# Substitutions in a minibinder against mycobacterial GTP cyclohydrolase 1

The target was GTP cyclohydrolase 1 from Mycobacterium.

Target sequence: MLRHADLSMLAGGSPPAPDSISEVLIARPIPFHSLCEQHLLPFYGVVRVGYVPDETQLGPSELARIVDACARGIQIQRRMTTRIALWLHHQLAPRGVGVLVEAVHICTPPSRVSAVGTQTLTTAYYGSFFESTRARHEFLTLASQEQASTQKGK

Starting binder sequence: MSNYDFKIPPDRRVFFLEVIDDKGTLKVFLDSKGKARVYRDGELIEEVSVKSFSEFIEFADKKFDEFENE

A model of the two together, with the target as the first chain:
């Protein structure tokens, strides 16, 4: 988790309140691979997680294990996204959790999938914090700025 | 995790699912009062009441299946 202080520096706003006790914590993107239930062909990409902790935080390895467990086997992307959000809710009881999955599907016709970097996006949000459209937009903006850890080759 | 069976306080029952693809955007939102709303490209197109979180997930799955098969 690298972004707590960065989140408190949001433009145009008040300075961070001295009594602010939580901010959205955004994890580094977690790469995943799975098999599409509809065609038994691969889909792959990254999972982006942000949450507002109440009392408990997870480390990156714990988040990766949850993502791997939800991606294992045959999956539907949107259901995988939902399962990750609910698992985090059950384990952390956070004030809010947001999950974005960005994936390319091998079974998608080329005309519907553009160049590298264009994907099918699914999101799931849980908790009253993310009822706010502003909070969801902030999550999407900040999460999309995080890079996956590895580009092999090139 | 074996089931979606958990209890939550009413003020924390908000849940929001979204799929964005080249056909558009479908959002399915559960509010704290058990009202499920479906938005297509930002416009409300359906609203129903659900009695449980499991009922909401089944409703949302059906709506997303319909969207994906358009």
């Amino acid at each position: 988790m690298l972004r707590h202080a960065d989140l408190s520096m949001l433009a145009g706003g008040s300075p961070p309140a001295p009594d602010s006790i939580s901010e959205v914590l955004i994890a580094r993107p977690i790469p995943f691979h799975s098999l599409c239930e509809q065609h038994l062909l691969p889909f792959y990409g990254v999972v982006r997680v942000g949450y507002v902790p109440d009392e408990t935080q997870l480390g990156p390895s714990e988040l990766a294990r949850i993502v791997d467990a939800c991606a294992r086997g045959i999956q539907i992307q949107r259901r995988m996204t939902t399962r990750i959000a609910l698992w985090l809710h059950h384990q952390l009881a956070p004030r809010g959790v947001g999950v974005l999955v960005e994936a390319v599907h091998i079974c998608t016709p080329p005309s519907r999938v553009s160049a590298v970097g264009t994907q099918t996006l699914t999101t799931a949000y849980y908790g009253s914090f993310f009822e706010s459209t502003r909070a969801r937009h902030e999550f999407l903006t900040l999460a999309s700025q995080e890079q996956a850890s590895t580009q092999k080759g090139k | 995790m074996s089931n979606y069976d958990f209890k939550i306080p009413p003020d924390r029952r908000v849940f929001f699912l979204e799929v964005i693809d080249d056909k558009g955007t479908l959002k399915v939102f559960l509010d704290s009062k058990g009202k499920a709303r479906v938005y297509r490209d930002g416009e409300l197109i359906e609203e129903v009441s659900v009695k449980s979180f499991s009922e909401f997930i089944e409703f949302a799955d059906k709506k997303f299946d319909e969207f994906e098969n358009e």

All structures were computer models, and the effects on binding were predicted from their interfaces rather than measured.

## 1. D61T

In the starting design, which served as the first reference, D61 on the binder's first helix formed salt bridges with target R78 and R79. According to the prediction, the D61T mutant bound the target far worse than the reference.

It could not be placed reliably on the target. Threonine probably failed because it offered the arginines no negative charge, and its branched side chain may also have suited the helix poorly.

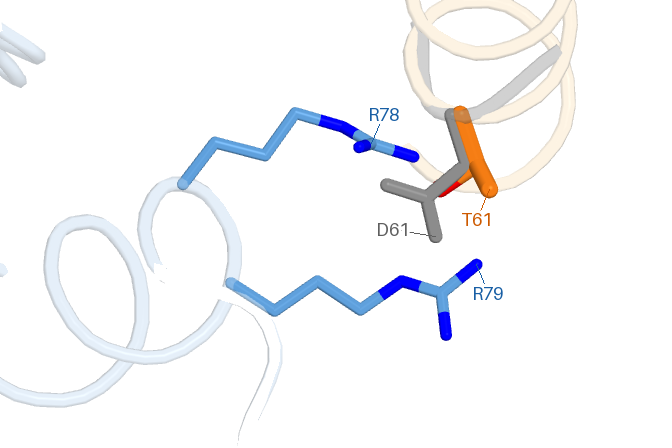
D61T laid onto the reference pose, with the old side chain in gray, the new one in orange and target R78 and R79 in blue. The close-ups each come from a single predicted structure, whose polar contacts are dashed; only those that persist from model to model count as bonds in the text.

## 2. F6V

F6, in the binder's N-terminal loop, rested against target H89 and Y126. Relative to the reference, F6V did not appreciably alter the predicted association.

The valine touched target H90 instead, which suggested that the loop could accommodate a smaller side chain and had little need of the ring. The substitution was not kept.

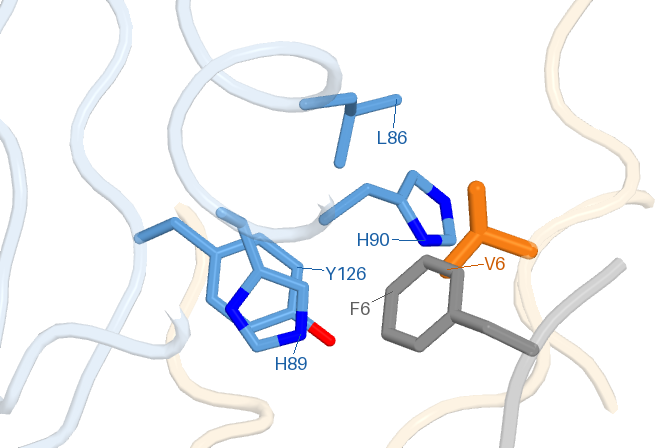
F6V with target L86, H89, H90 and Y126.

## 3. F64W

F64, on the binder's helix, lay against target R78. Predicted binding under F64W was severely impaired.

No dependable model of the complex emerged. Tryptophan can ordinarily stack on arginine, so the likelier problem was that the larger ring did not fit the space beside R78. F64 stayed.

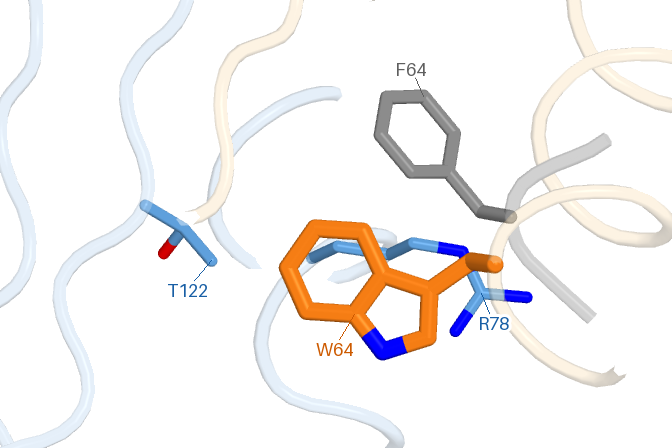
F64W with target R78 and T122.

## 4. F16L

F16, on the binder's first strand, made a main-chain hydrogen bond with target Y125 and contacted both Y125 and R136. F16L improved the predicted affinity and became the reference.

Leucine kept the same interactions, while binder F6 lost contact with target Y126, and binder F15 with target T82 and Y125. A smaller hydrophobic residue may have let the paired strands settle more comfortably, though the contacts alone did not explain the gain.

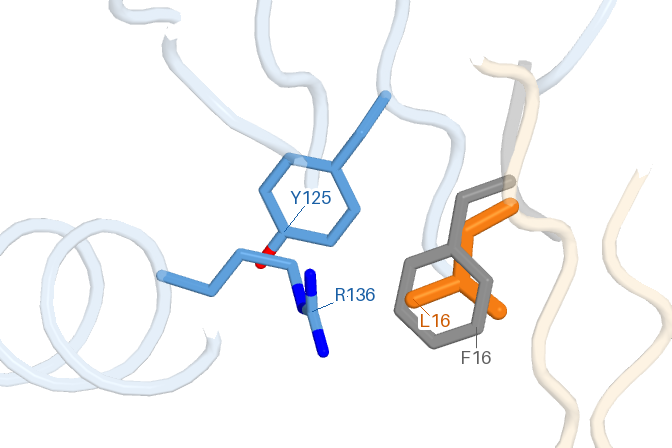
F16L with target Y125 and R136.

## 5. V19A

Further along that binder strand, V19 nestled against target R78 and T122. The V19A mutant was predicted to bind far worse than the reference.

Its position on the target was uncertain. Valine favors a strand conformation and supplies compact nonpolar bulk, so alanine probably both weakened the strand and left a gap beside R78. V19 was retained.

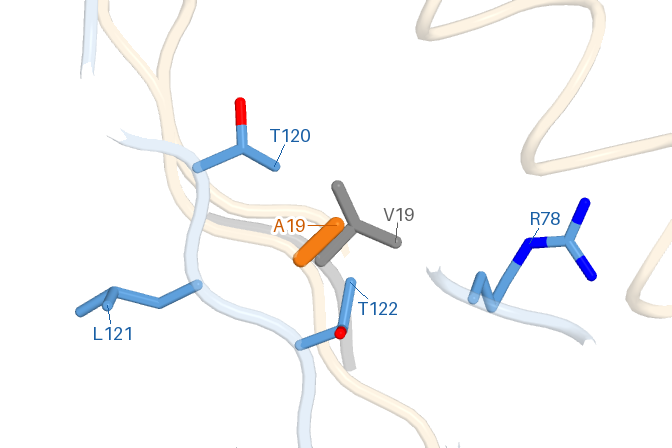
V19A with target R78, T120, L121 and T122.

## 6. M1W

The binder's first residue had touched target W87 in the starting design but had no consistent partner in the current reference. Relative to that reference, M1W weakened the computed association.

Tryptophan reached target T82, but fixing a bulky ring at a mobile chain end may have cost more than that contact returned. The mutant was set aside.

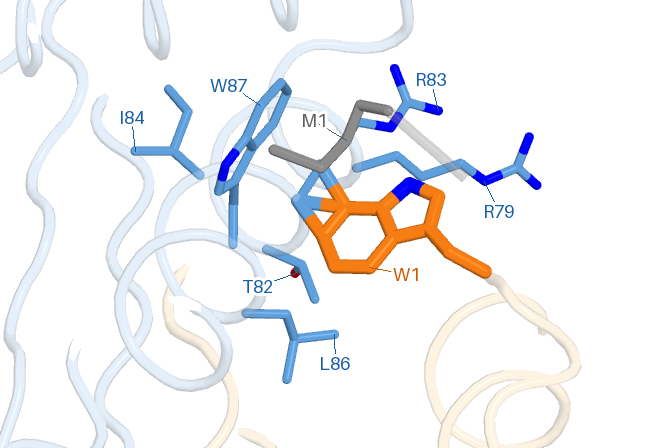
M1W, with the old binder laid onto the new pose, near target R79, T82, L86 and W87.

## 7. D61N

This substitution put an amide in place of the binder carboxylate that paired with target R78 and R79. Modelled binding under D61N was greatly impaired.

The mutant had no well-defined binding mode and was dropped. Because asparagine is nearly the same size as aspartate, this result and D61T together pointed to the negative charge as the important feature.

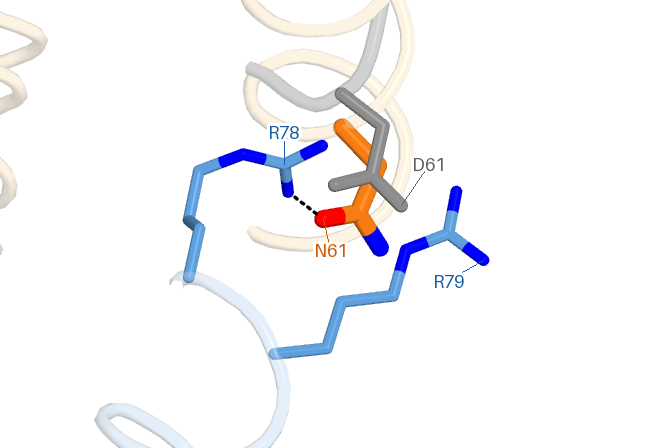
D61N with target R78 and R79.

## 8. E18K

E18, in the binder's first strand, was hydrogen-bonded to target T123 through both its main chain and its side chain. E18K sharply weakened the predicted affinity.

The complex was too uncertain for new contacts to be assigned. One plausible cause was the positive charge introduced in the neighborhood of target R78, although a charge reversal could not separate the cost of adding lysine from that of removing glutamate. The reference stood.

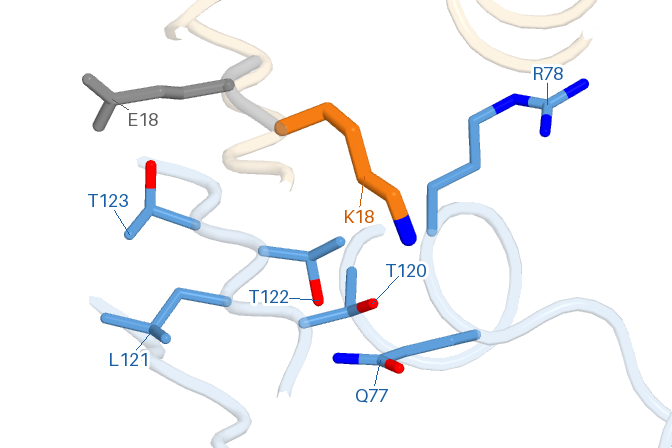
E18K laid onto the reference pose, with target Q77, R78 and T120 to T123.

## 9. F64E

Here an acid replaced the binder ring that leaned on target R78. According to the prediction, the F64E mutant bound far worse than the reference.

No trustworthy pose was obtained, and F64 again stayed. Binder D61, D65 and E68 had supplied acidic partners for R78 from the start, so another probably could not make up for the lost ring. Taken with F64W, this suggested a need for a flat, nonpolar face of about phenylalanine's size.

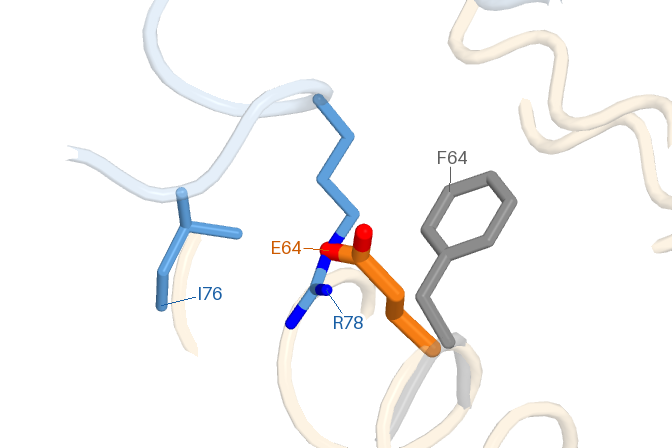
F64E laid onto the reference pose, with target I76 and R78.

## 10. F53V

F53, early in the binder's helix, made a hydrophobic contact with target L86. Relative to the reference, F53V left the predicted association essentially unchanged.

Valine contacted target Y126 instead, and the side-chain hydrogen bond from binder E18 to target T123 disappeared. The patch apparently accepted either size of hydrophobic residue at this position. The substitution was not carried forward.

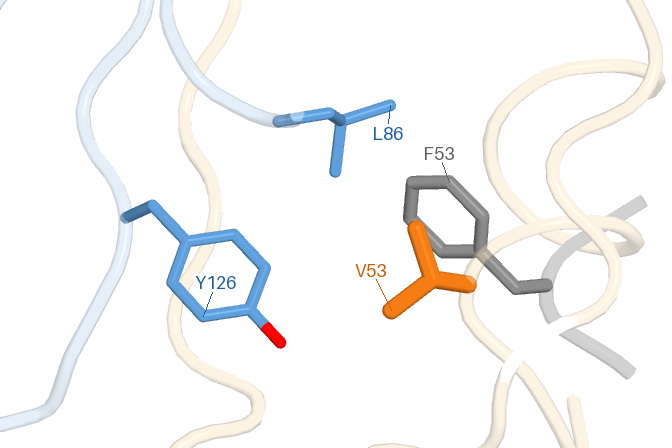
F53V with target L86 and Y126.

## 11. F15A

F15 projected from the binder's first strand onto target L86 and Y126. Predicted binding under F15A was improved, and the substitution joined F16L in the reference.

Alanine retained only the contact with Y126. In the binder's loop, K7 now reached target H90, and I8 reached H89 and H90. Meanwhile binder R12 lost a backbone hydrogen bond to target Y126, and binder V14 and L16 parted from target E131 and R136, respectively. Removing the ring may have let the loop lie closer to the target helix, outweighing those losses.

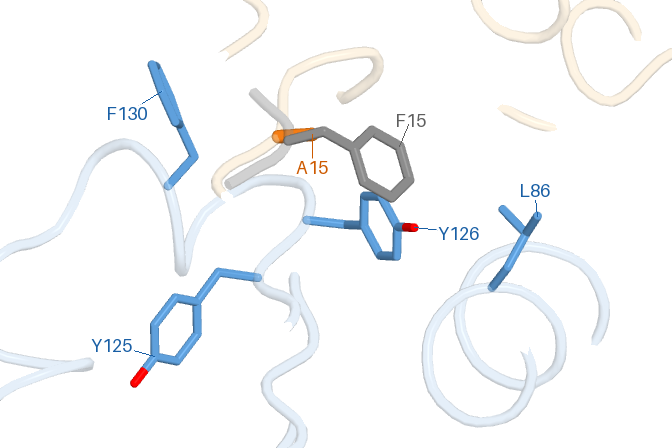
F15A with target L86, Y125, Y126 and F130.

## 12. I20M

Binder I20, near the end of the first strand, held target L121 through a main-chain hydrogen bond. I20M left the predicted affinity about where it was.

Methionine kept that bond, and binder V14 regained contact with target E131. Since the interaction ran through the backbone, exchanging these hydrophobic side chains probably mattered little. I20 remained.

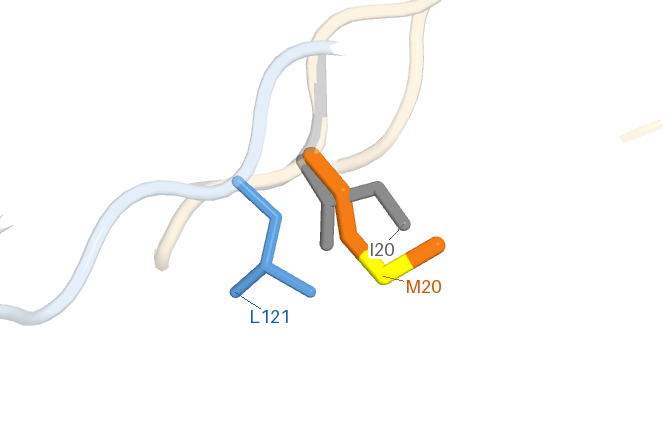
I20M with target L121.

## 13. K7G

K7, in the binder's N-terminal loop, lay alongside target H90. The K7G mutant was predicted to bind worse than the reference.

Glycine made no lasting contact. Binder Y4 also came away from target L86 and H90, and binder I57 from L86, although binder V14 and L16 picked up target E131 and R136. Losing the side chain and adding backbone freedom probably loosened the loop's hold on the target helix. K7 was kept.

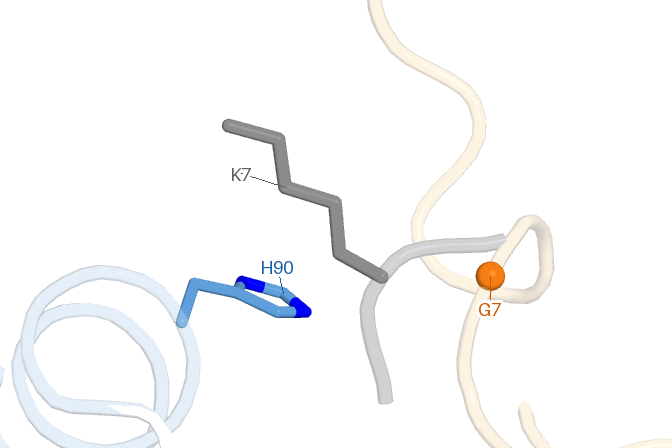
K7G with target H90.

## 14. F29A

F29, on the binder's second strand, sat against target F130. Relative to the reference, F29A strengthened the predicted association, and it was carried forward.

Alanine only grazed F130, while binder L16 recovered its contact with target R136. The two phenylalanines may have been crowding each other, so that trimming one let the neighboring strand seat better.

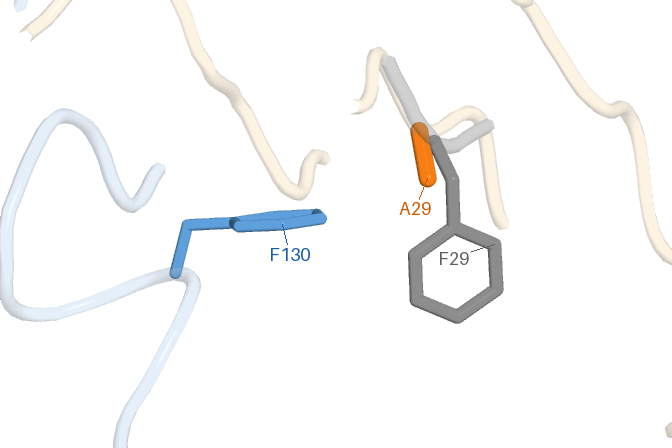
F29A with target F130.

## 15. I57H

I57, on the binder's helix, touched target L86. Computed binding under I57H was improved, making this mutant the reference.

Histidine kept the L86 contact and also reached target Y126, forming a hydrogen bond with it, while binder L17 lost touch with target T82. The gain plausibly came from a ring that could lie against leucine and also offer a polar partner to the tyrosine hydroxyl.

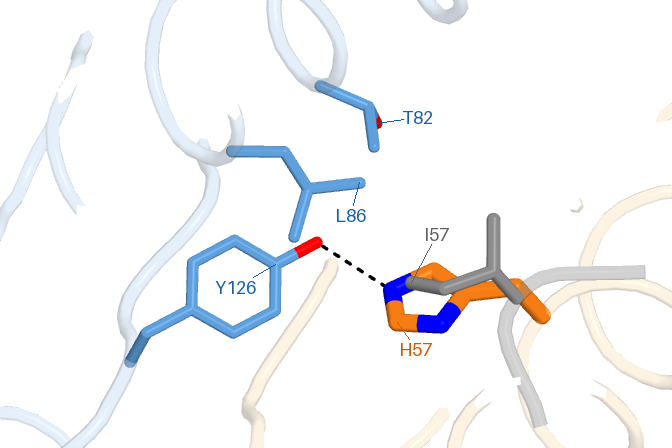
I57H with target T82, L86 and Y126.

## 16. E18Y

In this reference, binder E18 engaged target T123 only through its main chain. E18Y left the expected affinity roughly as it was.

Tyrosine preserved that pairing, contacted target M9, L10, T123 and Y125, and hydrogen-bonded to the M9 backbone. Binder L16 also gained target F130, and binder I20 gained target D6 and L10. Many of these additions involved the target's possibly flexible N-terminal segment, which may explain why they brought no benefit. The substitution was not kept, but its tolerance suggested that E18K had suffered more from adding lysine than from losing glutamate.

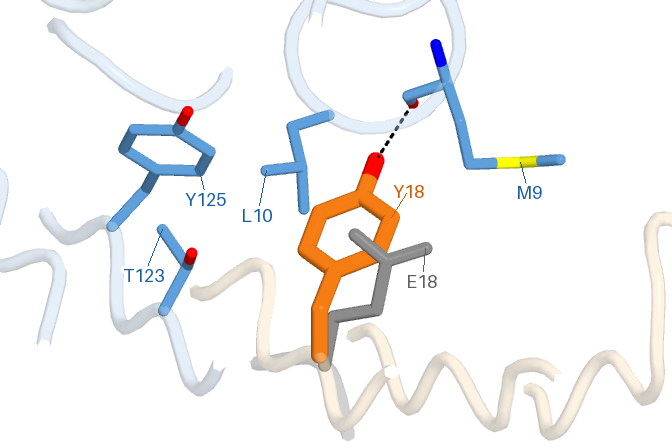
E18Y with target M9, L10, T123 and Y125.

## What the predictions favored

The best design combined F15A, F16L, F29A and I57H. It had a confidently modelled interface and was predicted to bind far better than the starting design.

Final binder sequence: MSNYDFKIPPDRRVALLEVIDDKGTLKVALDSKGKARVYRDGELIEEVSVKSFSEFHEFADKKFDEFENE

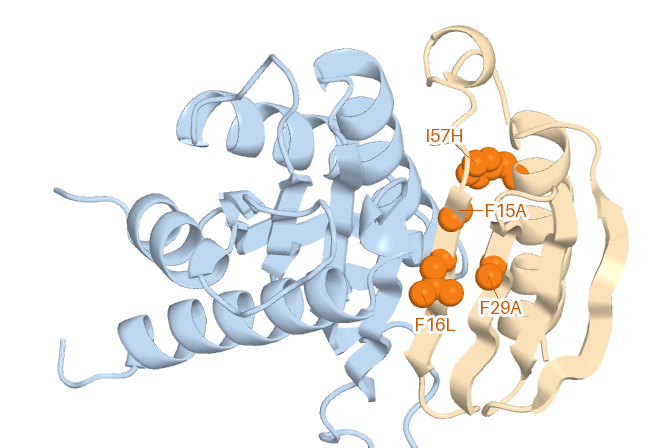
The final complex, with the target in pale blue, the binder in pale orange and the side chains that differed from the start as orange spheres.

The predictions favored a binder that paired its first strand with the target's, through main-chain hydrogen bonds from V14, L16, E18 and I20 to target G127, Y125, T123 and L121. Around this pairing, smaller was often better: alanine at binder positions 15 and 29 and leucine at 16 each outperformed phenylalanine. That did not extend to binder V19, which seemed to need its branched bulk against target R78 and T122.

The surroundings of target R78 were the least forgiving region. The models preferred a negative charge at binder position 61 and phenylalanine at 64, accompanied by salt bridges from D65 and E68, which were never varied. Near target L86 and Y126, binder position 53 accepted either phenylalanine or valine, while 57 did better with a hydrogen-bonding histidine. Binder K7 appeared to help hold the loop against target H90.

The changes to avoid, by these predictions, were neutralizing D61, enlarging or charging F64, shrinking V19, and placing lysine at 18, glycine at 7 or tryptophan at the binder's N-terminus. Extra contacts alone did not ensure better predicted binding, which seemed to depend more on matching each side chain's size and charge to its site.